# Tuning an antibody against a sigma-70 region 2 domain

A surface that mixes greasy side chains with hydroxyls and charges poses a chemical problem: a binder must cover the hydrophobic parts without stranding polar groups away from water. Here that surface is a mostly helical site on an RNA polymerase sigma-70 region 2 domain-containing protein from unclassified Nocardioides, and the binder is an antibody Fv. All structures and mutation effects below are computed rather than measured.

Target: MSTVDASRGAKPDADLLLCLAETAPGPDRVRLERQVVRLHKMMARDIARCYVPLGVEQGRATRLALAALLRAVRTYDHSIRLDFERYATSLIQLELSRSLQSR

Starting antibody: VH: EVQLVESGGGLVQPGGSLRLSCAASGFTISIFGMHWVRQAPGKGLEWVAGIQLYKGTTYYADSVKGRFTISADTSKNTAYLQMNSLRAEDTAVYYCARSDNWAIYDLPYWGQGTLVTVSS VL: DIQMTQSPSSLSASVGDRVTITCRASQDIGKIYAWYQQKPGKAPKLLISWATRFQSGVPSRFSGSGSGTDFTLTISSLQPEDFATYYCQQSYDDPLTFGQGTKVEIK

This is the structural model for those sequences.
Amino acid sequence: MSTVDASRGAKPDADLLLCLAETAPGPDRVRLERQVVRLHKMMARDIARCYVPLGVEQGRATRLALAALLRAVRTYDHSIRLDFERYATSLIQLELSRSLQSR
Amino acid sequence: EVQLVESGGGLVQPGGSLRLSCAASGFTISIFGMHWVRQAPGKGLEWVAGIQLYKGTTYYADSVKGRFTISADTSKNTAYLQMNSLRAEDTAVYYCARSDNWAIYDLPYWGQGTLVTVSS
Amino acid sequence: DIQMTQSPSSLSASVGDRVTITCRASQDIGKIYAWYQQKPGKAPKLLISWATRFQSGVPSRFSGSGSGTDFTLTISSLQPEDFATYYCQQSYDDPLTFGQGTKVEIK
């Protein structure tokens, strides 16, 4: 029924952009990281929406998902053997699942 | 608390069929991965099947493809394993397990298991 | 399919011993693996994984290390409740696959 559909948005160049960010000066790194966040905001919101019927308040779910997305961008490491979208999804869901467990 | 309770195990003849149920409580299965993992007597763990409910996608071990079907009924908060054309090597304790993540497949929650014995 | 080869198949140890169990994946899986403990007659229990932030109750004497194809589970000082069978699992791709298990027995 509800789906997170990777075909809906721009297929991100996240792996390329984060590779470029690794060697960029501070301001350029921040700009590239922000671009990756923007490209994935809809994905993060779609994941968060799946948790609302389970009892996470919608505003909180969105804020947790976006914070986790930012953390994923800052901590992405190509040696982990996940593409960025898999990595970010895992972090977003870990944060949202923690919110369910605390209820 | 999260709980998974398997049922439907028993003695069945080769070629027979059996349907296992995994009733979930303490959470709603609608966004999780549900999996069946089996363990033959005195042997190790073997993953059998999984379903990612947010996409409706199903996955099977080669040893059971075409014979087993995993499904779920979200209104009953229950996952199922339909087992057809059963063989002696299918004899095992069958565990239901939950994965929390759509991207990686570790299994933090398990039921107690239900025994399936396939014997003449 | 990604095969997980675990060793040893069994070992005997005394309370207080340092125990190391190894697992090898047939291909590079980074750090996307898990370790489980199983006691007789019970379901497996997740000890360590990439996503164990939900499993905070695991004693600090358990640690996992390795990336790529070679992984270890270490119990720094074996306790009586640690006598069990341990399984590694790759959690990277379907089909999910487990090591053959390592039975840790009292010496």

Antibody residues are labelled heavy or light and numbered sequentially along each chain; unlabelled residues belong to the target. Each variant is built from and compared with the baseline, the best design so far.

Variant 1. Heavy S30D + light F54I is predicted to be inconsequential for binding, and the baseline stays. Heavy S30 gives up a glancing contact with L54, and light position 54 no longer rests against L94. Neither contact appears essential in this pose.

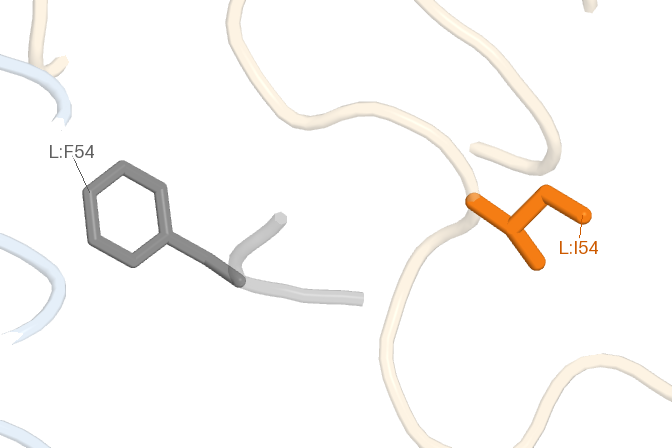
Light F54I, with the old side chain gray and the new one orange; target residues, blue in other close-ups, are too distant to draw. In every panel, a dashed line is a polar contact in that particular model; the text counts only contacts that most of the models share.

Variant 2. With heavy S30P + light I32V, the target is expected to find the antibody a far looser partner, so both are discarded. Light I32 normally lies against I80 and L82, while heavy S30 grazes L54. Proline restricts the backbone and valine shortens a hydrophobic contact, but no reliable pose emerges to show which matters.

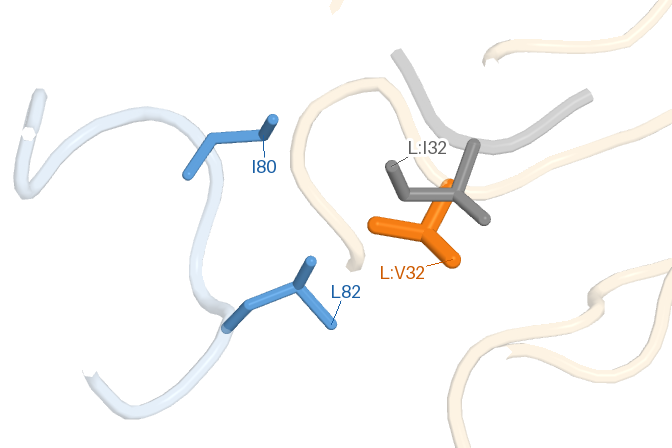
Light I32V beside I80 and L82.

Variant 3. Under heavy T28Q + heavy N101S + light K31R + light A51I, predicted binding is improved, and this becomes the baseline. The pose shifts. Light I51 fits against Y87, S90 and L91, where alanine only brushed L94. Light R31 replaces a barely engaged lysine, forming a salt bridge with D77 and a hydrogen bond to S79. Heavy Q28 settles onto L54, and heavy S101 hydrogen-bonds to S90, whose backbone the asparagine had bound. Better hydrophobic coverage and charge pairing may both contribute.

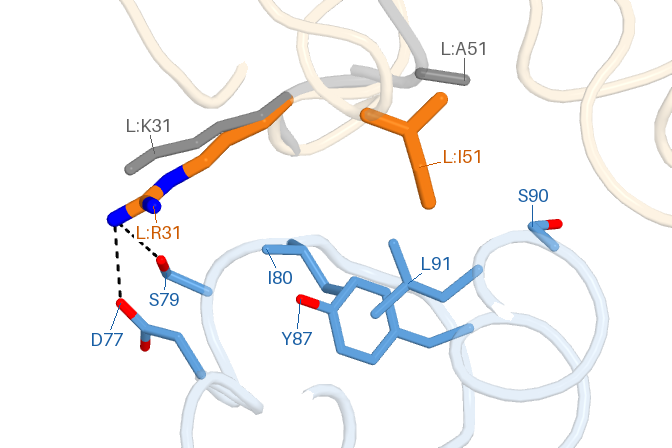
Light A51I + light K31R among D77, S79, I80, Y87, S90 and L91.

Variant 4. Heavy W102T + light G30A likely disfavors complex formation strongly and is dropped. Baseline heavy W102 spans C50 and Q93, and light G30 skims S79, I80 and R81. Threonine probably cannot replace the broad indole ring, although alanine could also crowd the target loop. The modelled pose is too uncertain to tell.

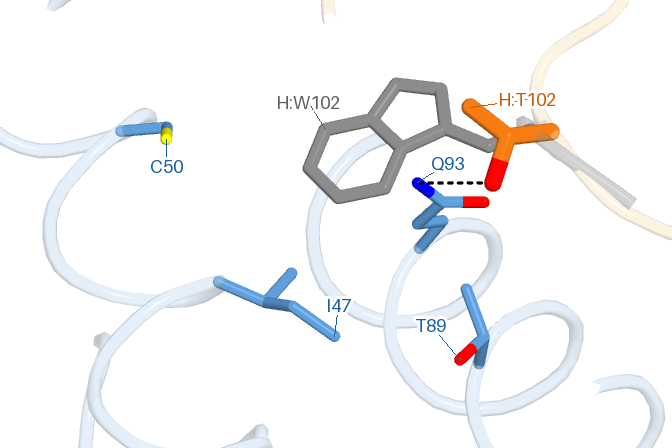
Heavy W102T with I47, C50, T89 and Q93.

Variant 5. By the model's reckoning, heavy I104N + light R31T + light I51A + light T52R binds far more weakly than the baseline, which stands. The mutations remove the isoleucines covering L82, Y87, S90 and L91, take away the partner of D77, and put a charge where light T52 met L94. Any of these could hurt, and the complex cannot be placed reliably.

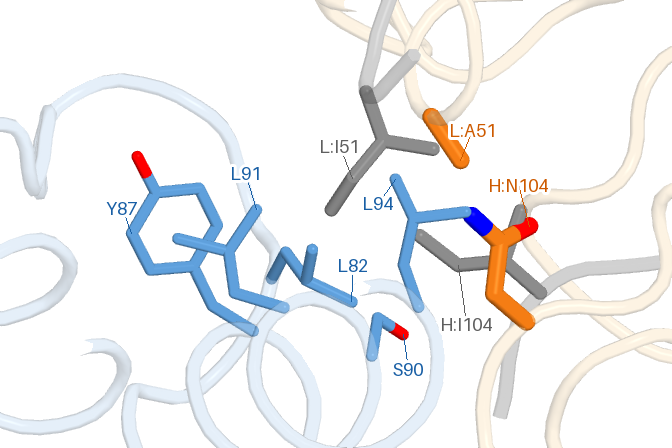
Light I51A + heavy I104N near L82, Y87, S90, L91 and L94.

Variant 6. For predicted binding, light I32V + light W50L is beneficial, and both join the baseline. Valine keeps the L82 contact, and leucine covers I80 and Y87 as tryptophan did. Light R53 gains a hydrogen bond to Y87 and heavy A103 meets T89, while light I51 leaves Y87 and light T52 leaves L94. Smaller hydrophobic groups may let the loops settle better. Light I32V also appeared in variant 2, so it is tolerated in at least some settings.

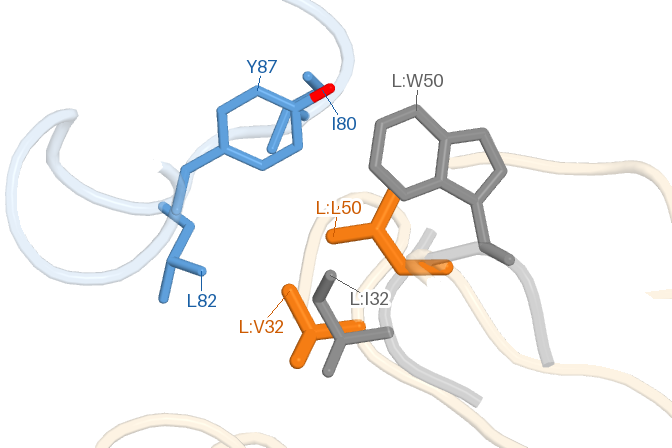
Light W50L + light I32V beside I80, L82 and Y87.

Variant 7. If light G30E + light L50E is introduced, the antibody is modelled as a much looser partner, and the baseline holds. Light E30 reaches R81 and L82, adding a hydrogen bond that glycine lacked. However, light E50 loses Y87 and scarcely reaches I80, and light R31 loses its backbone hydrogen bond with I80. A carboxylate facing this hydrophobic patch plausibly costs more than the new contacts repay.

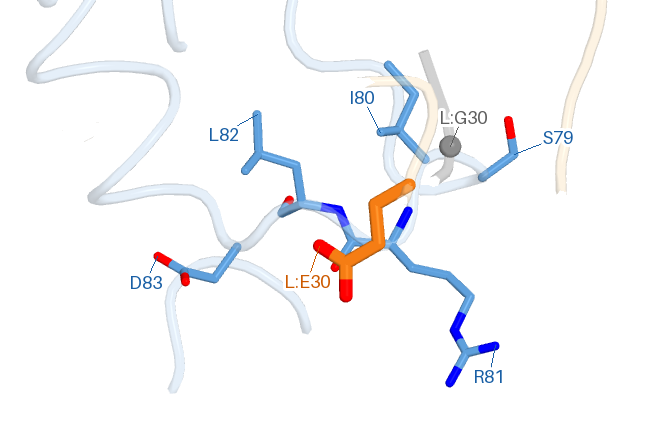
Light G30E alongside S79, I80, R81, L82 and D83.

Variant 8. Under heavy D100M + heavy I104L, computed binding is roughly preserved, and neither is kept. Heavy position 100 remains peripheral, and leucine touches L82 and S90 just as isoleucine does. Nearby heavy residues trade contacts at C50 and L54 for others at T89 and Q93, apparently an even exchange.

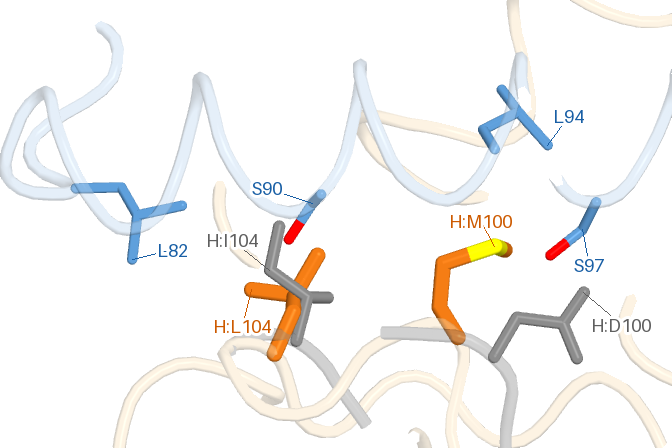
Heavy I104L + heavy D100M with L82, S90, L94 and S97.

Variant 9. Heavy Q28Y + heavy D100Q + heavy I104L + light V32W is predicted to disfavor complex formation sharply and is set aside. Light W32 extends beyond L82 to I80 and Y87, heavy L104 keeps the old contacts, and heavy Q100 stays marginal. Meanwhile, heavy Y28 and heavy I31 leave L54, and heavy Y54 and heavy W102 leave C50. Variant 8 tolerates some of those losses, so suspicion falls on the bulky new aromatics, though neither is tested alone.

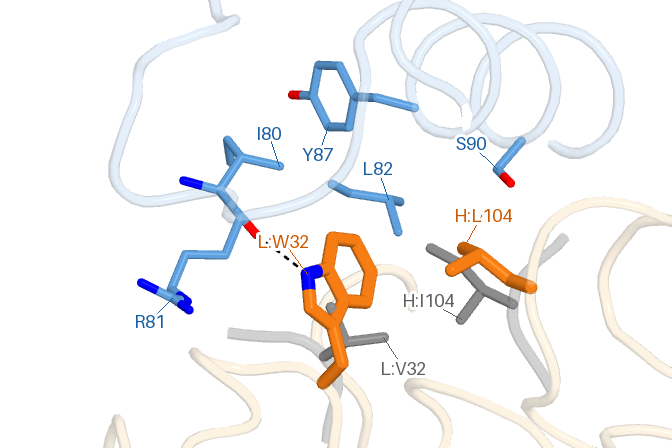
Light V32W + heavy I104L among I80, R81, L82, Y87 and S90.

Variant 10. The model rates heavy Q28T + light R31T a weaker binder than the baseline, which remains. Heavy T28 still touches L54. Light T31 hydrogen-bonds to the I80 backbone but gives up the contact arginine made with S79, suggesting that a long, positive side chain suits this spot better.

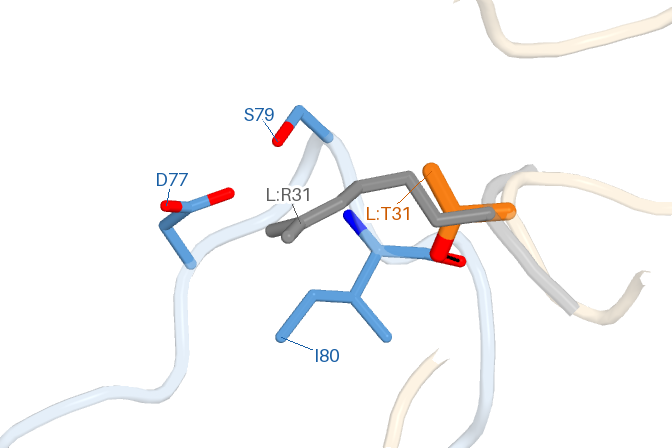
Light R31T near D77, S79 and I80.

Variant 11. Heavy F32N + heavy Y54G is computed to be very harmful to binding and is rejected. Heavy Y54 had rested on C50, and heavy F32 had lightly touched L54, S97 and L100. Neither replacement holds a lasting contact. The rings may both cover this flank and support the antibody's loops.

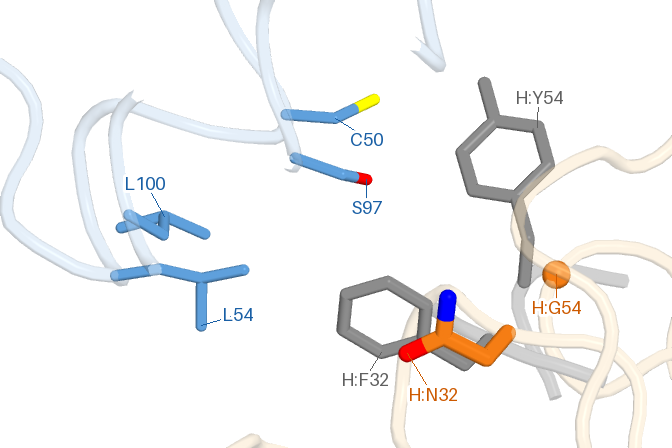
Heavy F32N + heavy Y54G with C50, L54, S97 and L100.

Variant 12. Given light G30T + light F54L, the target is predicted to find a looser partner, so the baseline is unchanged. Light T30 gains a hydrogen bond to the I80 backbone, but light R31 loses its own. In this baseline, unlike the one for variant 1, light F54 lies against R71, T75 and L91 and bonds through its backbone to R98. Leucine retains none of this, so the ring may matter more in the present pose.

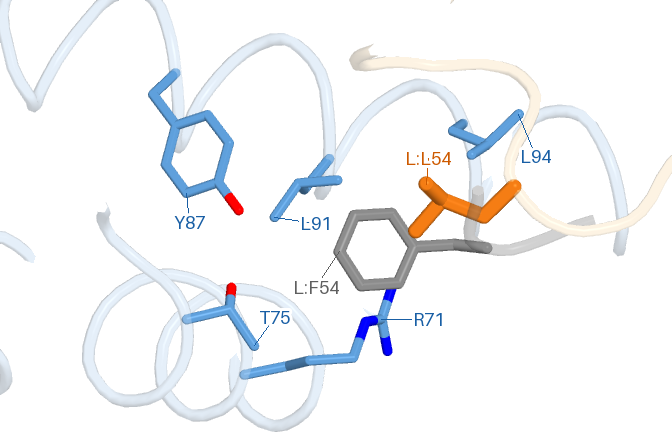
Light F54L near R71, T75, Y87, L91 and L94.

Variant 13. Under heavy S101Y + light I51F, modelled binding is about the same, and the pair is not adopted. Light F51 spreads from L91 onto Y87, S90 and L94. Heavy Y101 also reaches L94 but surrenders serine's hydrogen bond to S90, and light R53 loses its bond to Y87. Extra packing may simply offset the polar losses.

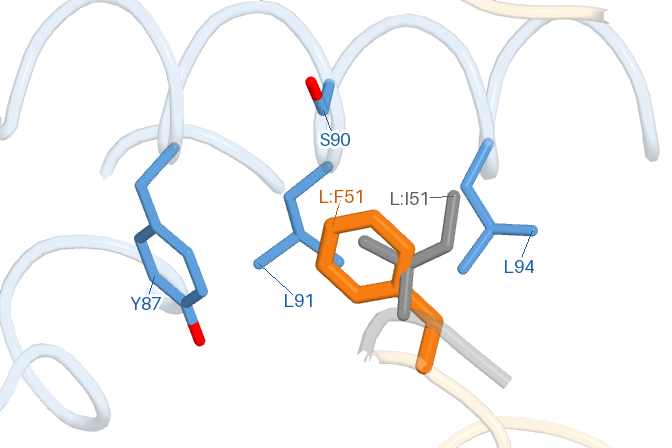
Light I51F against Y87, S90, L91 and L94.

Variant 14. Heavy S101R + light I51F + light F54L + light Y92W is expected to disfavor the complex greatly and goes no further. These positions had supplied a hydrogen bond to S90 and contacts with L91, R71, T75 and L82. Arginine or tryptophan may overcrowd the interface, but without a trustworthy pose the cause stays unresolved.

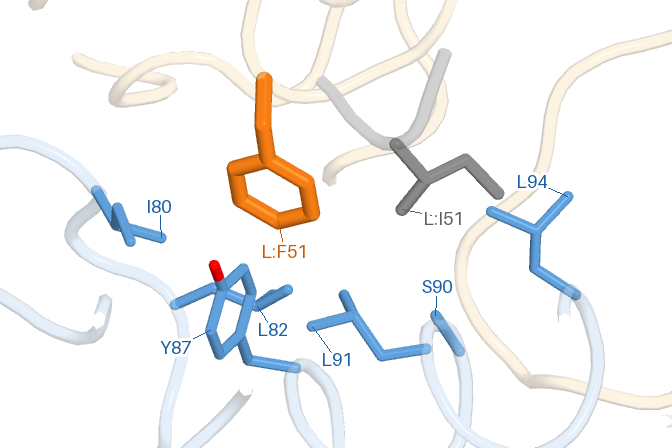
Light I51F, laid onto the earlier pose, with I80, L82, Y87, S90, L91 and L94.

Variant 15. In the model, heavy A103E + light R31I is a weaker binder, leaving the baseline in place. Heavy E103 keeps alanine's contacts and adds a salt bridge to R86. Light I31 still touches I80 but loses the backbone hydrogen bond there and the S79 contact, while light L50 slips off I80. As in variant 10, losing the arginine is a plausible cost, and a new salt bridge does not guarantee a net gain.

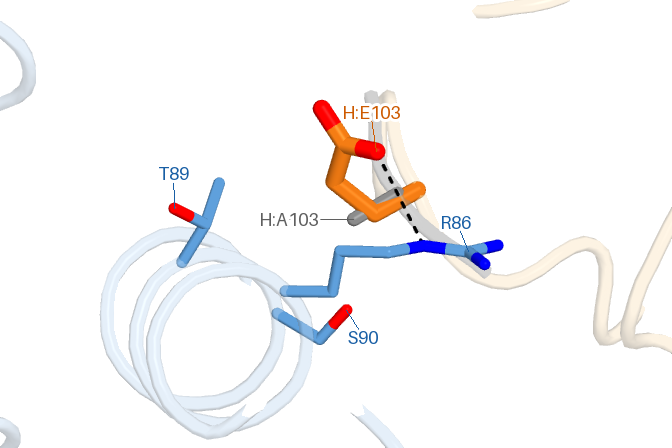
Heavy A103E beside R86, T89 and S90.

Variant 16. Heavy I104T + light D94Y is predicted to benefit binding and becomes the baseline. Heavy T104 gives up isoleucine's contact with L82 but hydrogen-bonds to S90 through both side chain and backbone. Heavy S101 gains a bond to Q93 and light I51 reaches Y87 and L94, while light F54 leaves R71 and T75. Light position 94 makes no lasting contact before or after, so hydroxyl pairing at S90 is the likelier explanation, though it is not isolated.

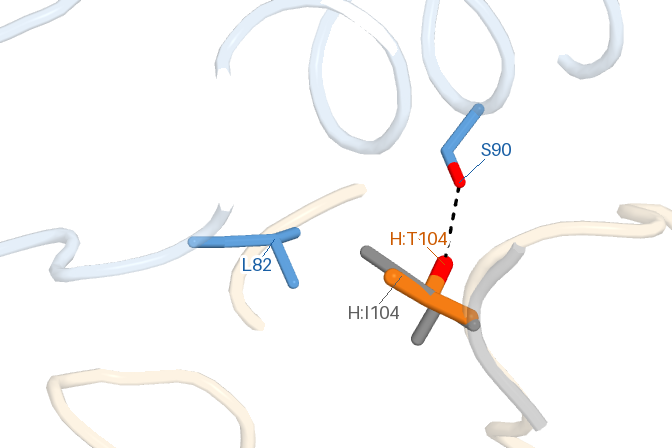
Heavy I104T with L82 and S90.

Variant 16 is the best design overall and is predicted to bind far better than the start. It carries heavy T28Q + N101S + I104T and light K31R + I32V + W50L + A51I + D94Y.

Final antibody: VH: EVQLVESGGGLVQPGGSLRLSCAASGFQISIFGMHWVRQAPGKGLEWVAGIQLYKGTTYYADSVKGRFTISADTSKNTAYLQMNSLRAEDTAVYYCARSDSWATYDLPYWGQGTLVTVSS VL: DIQMTQSPSSLSASVGDRVTITCRASQDIGRVYAWYQQKPGKAPKLLISLITRFQSGVPSRFSGSGSGTDFTLTISSLQPEDFATYYCQQSYDYPLTFGQGTKVEIK

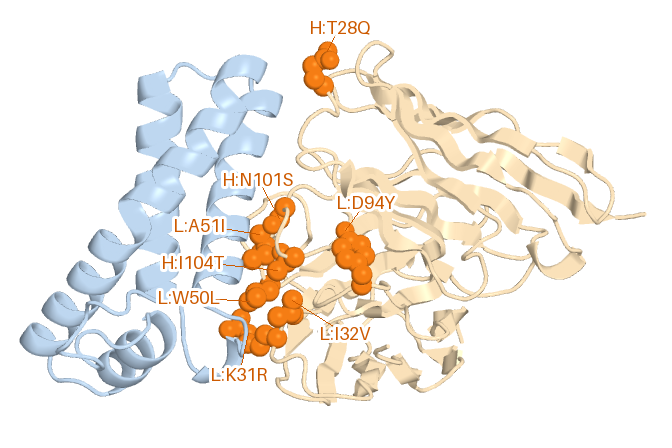
The final complex, with the target pale blue, the antibody pale orange and side chains that differ from the start as orange spheres.

The predictions favor small hydroxyl side chains at heavy 101 and 104 to pair with S90, surrounded by hydrophobic cover. Medium aliphatic groups at light 32, 50 and 51 suit I80, L82, Y87, L91 and L94. On the other flank, the aromatics heavy W102 and heavy Y54 cover C50, while heavy Q28 and heavy I31 cover L54. Charges fit at the edge, with light R31 facing D77 and light D28 facing R81.

Since the mutations come in groups, the cautions are inferences: avoid charge against the I80 and Y87 patch, extra bulk at light 32, and loss of light G30, light R31 or the heavy-chain aromatics at the interface. Weigh each new contact against those it displaces.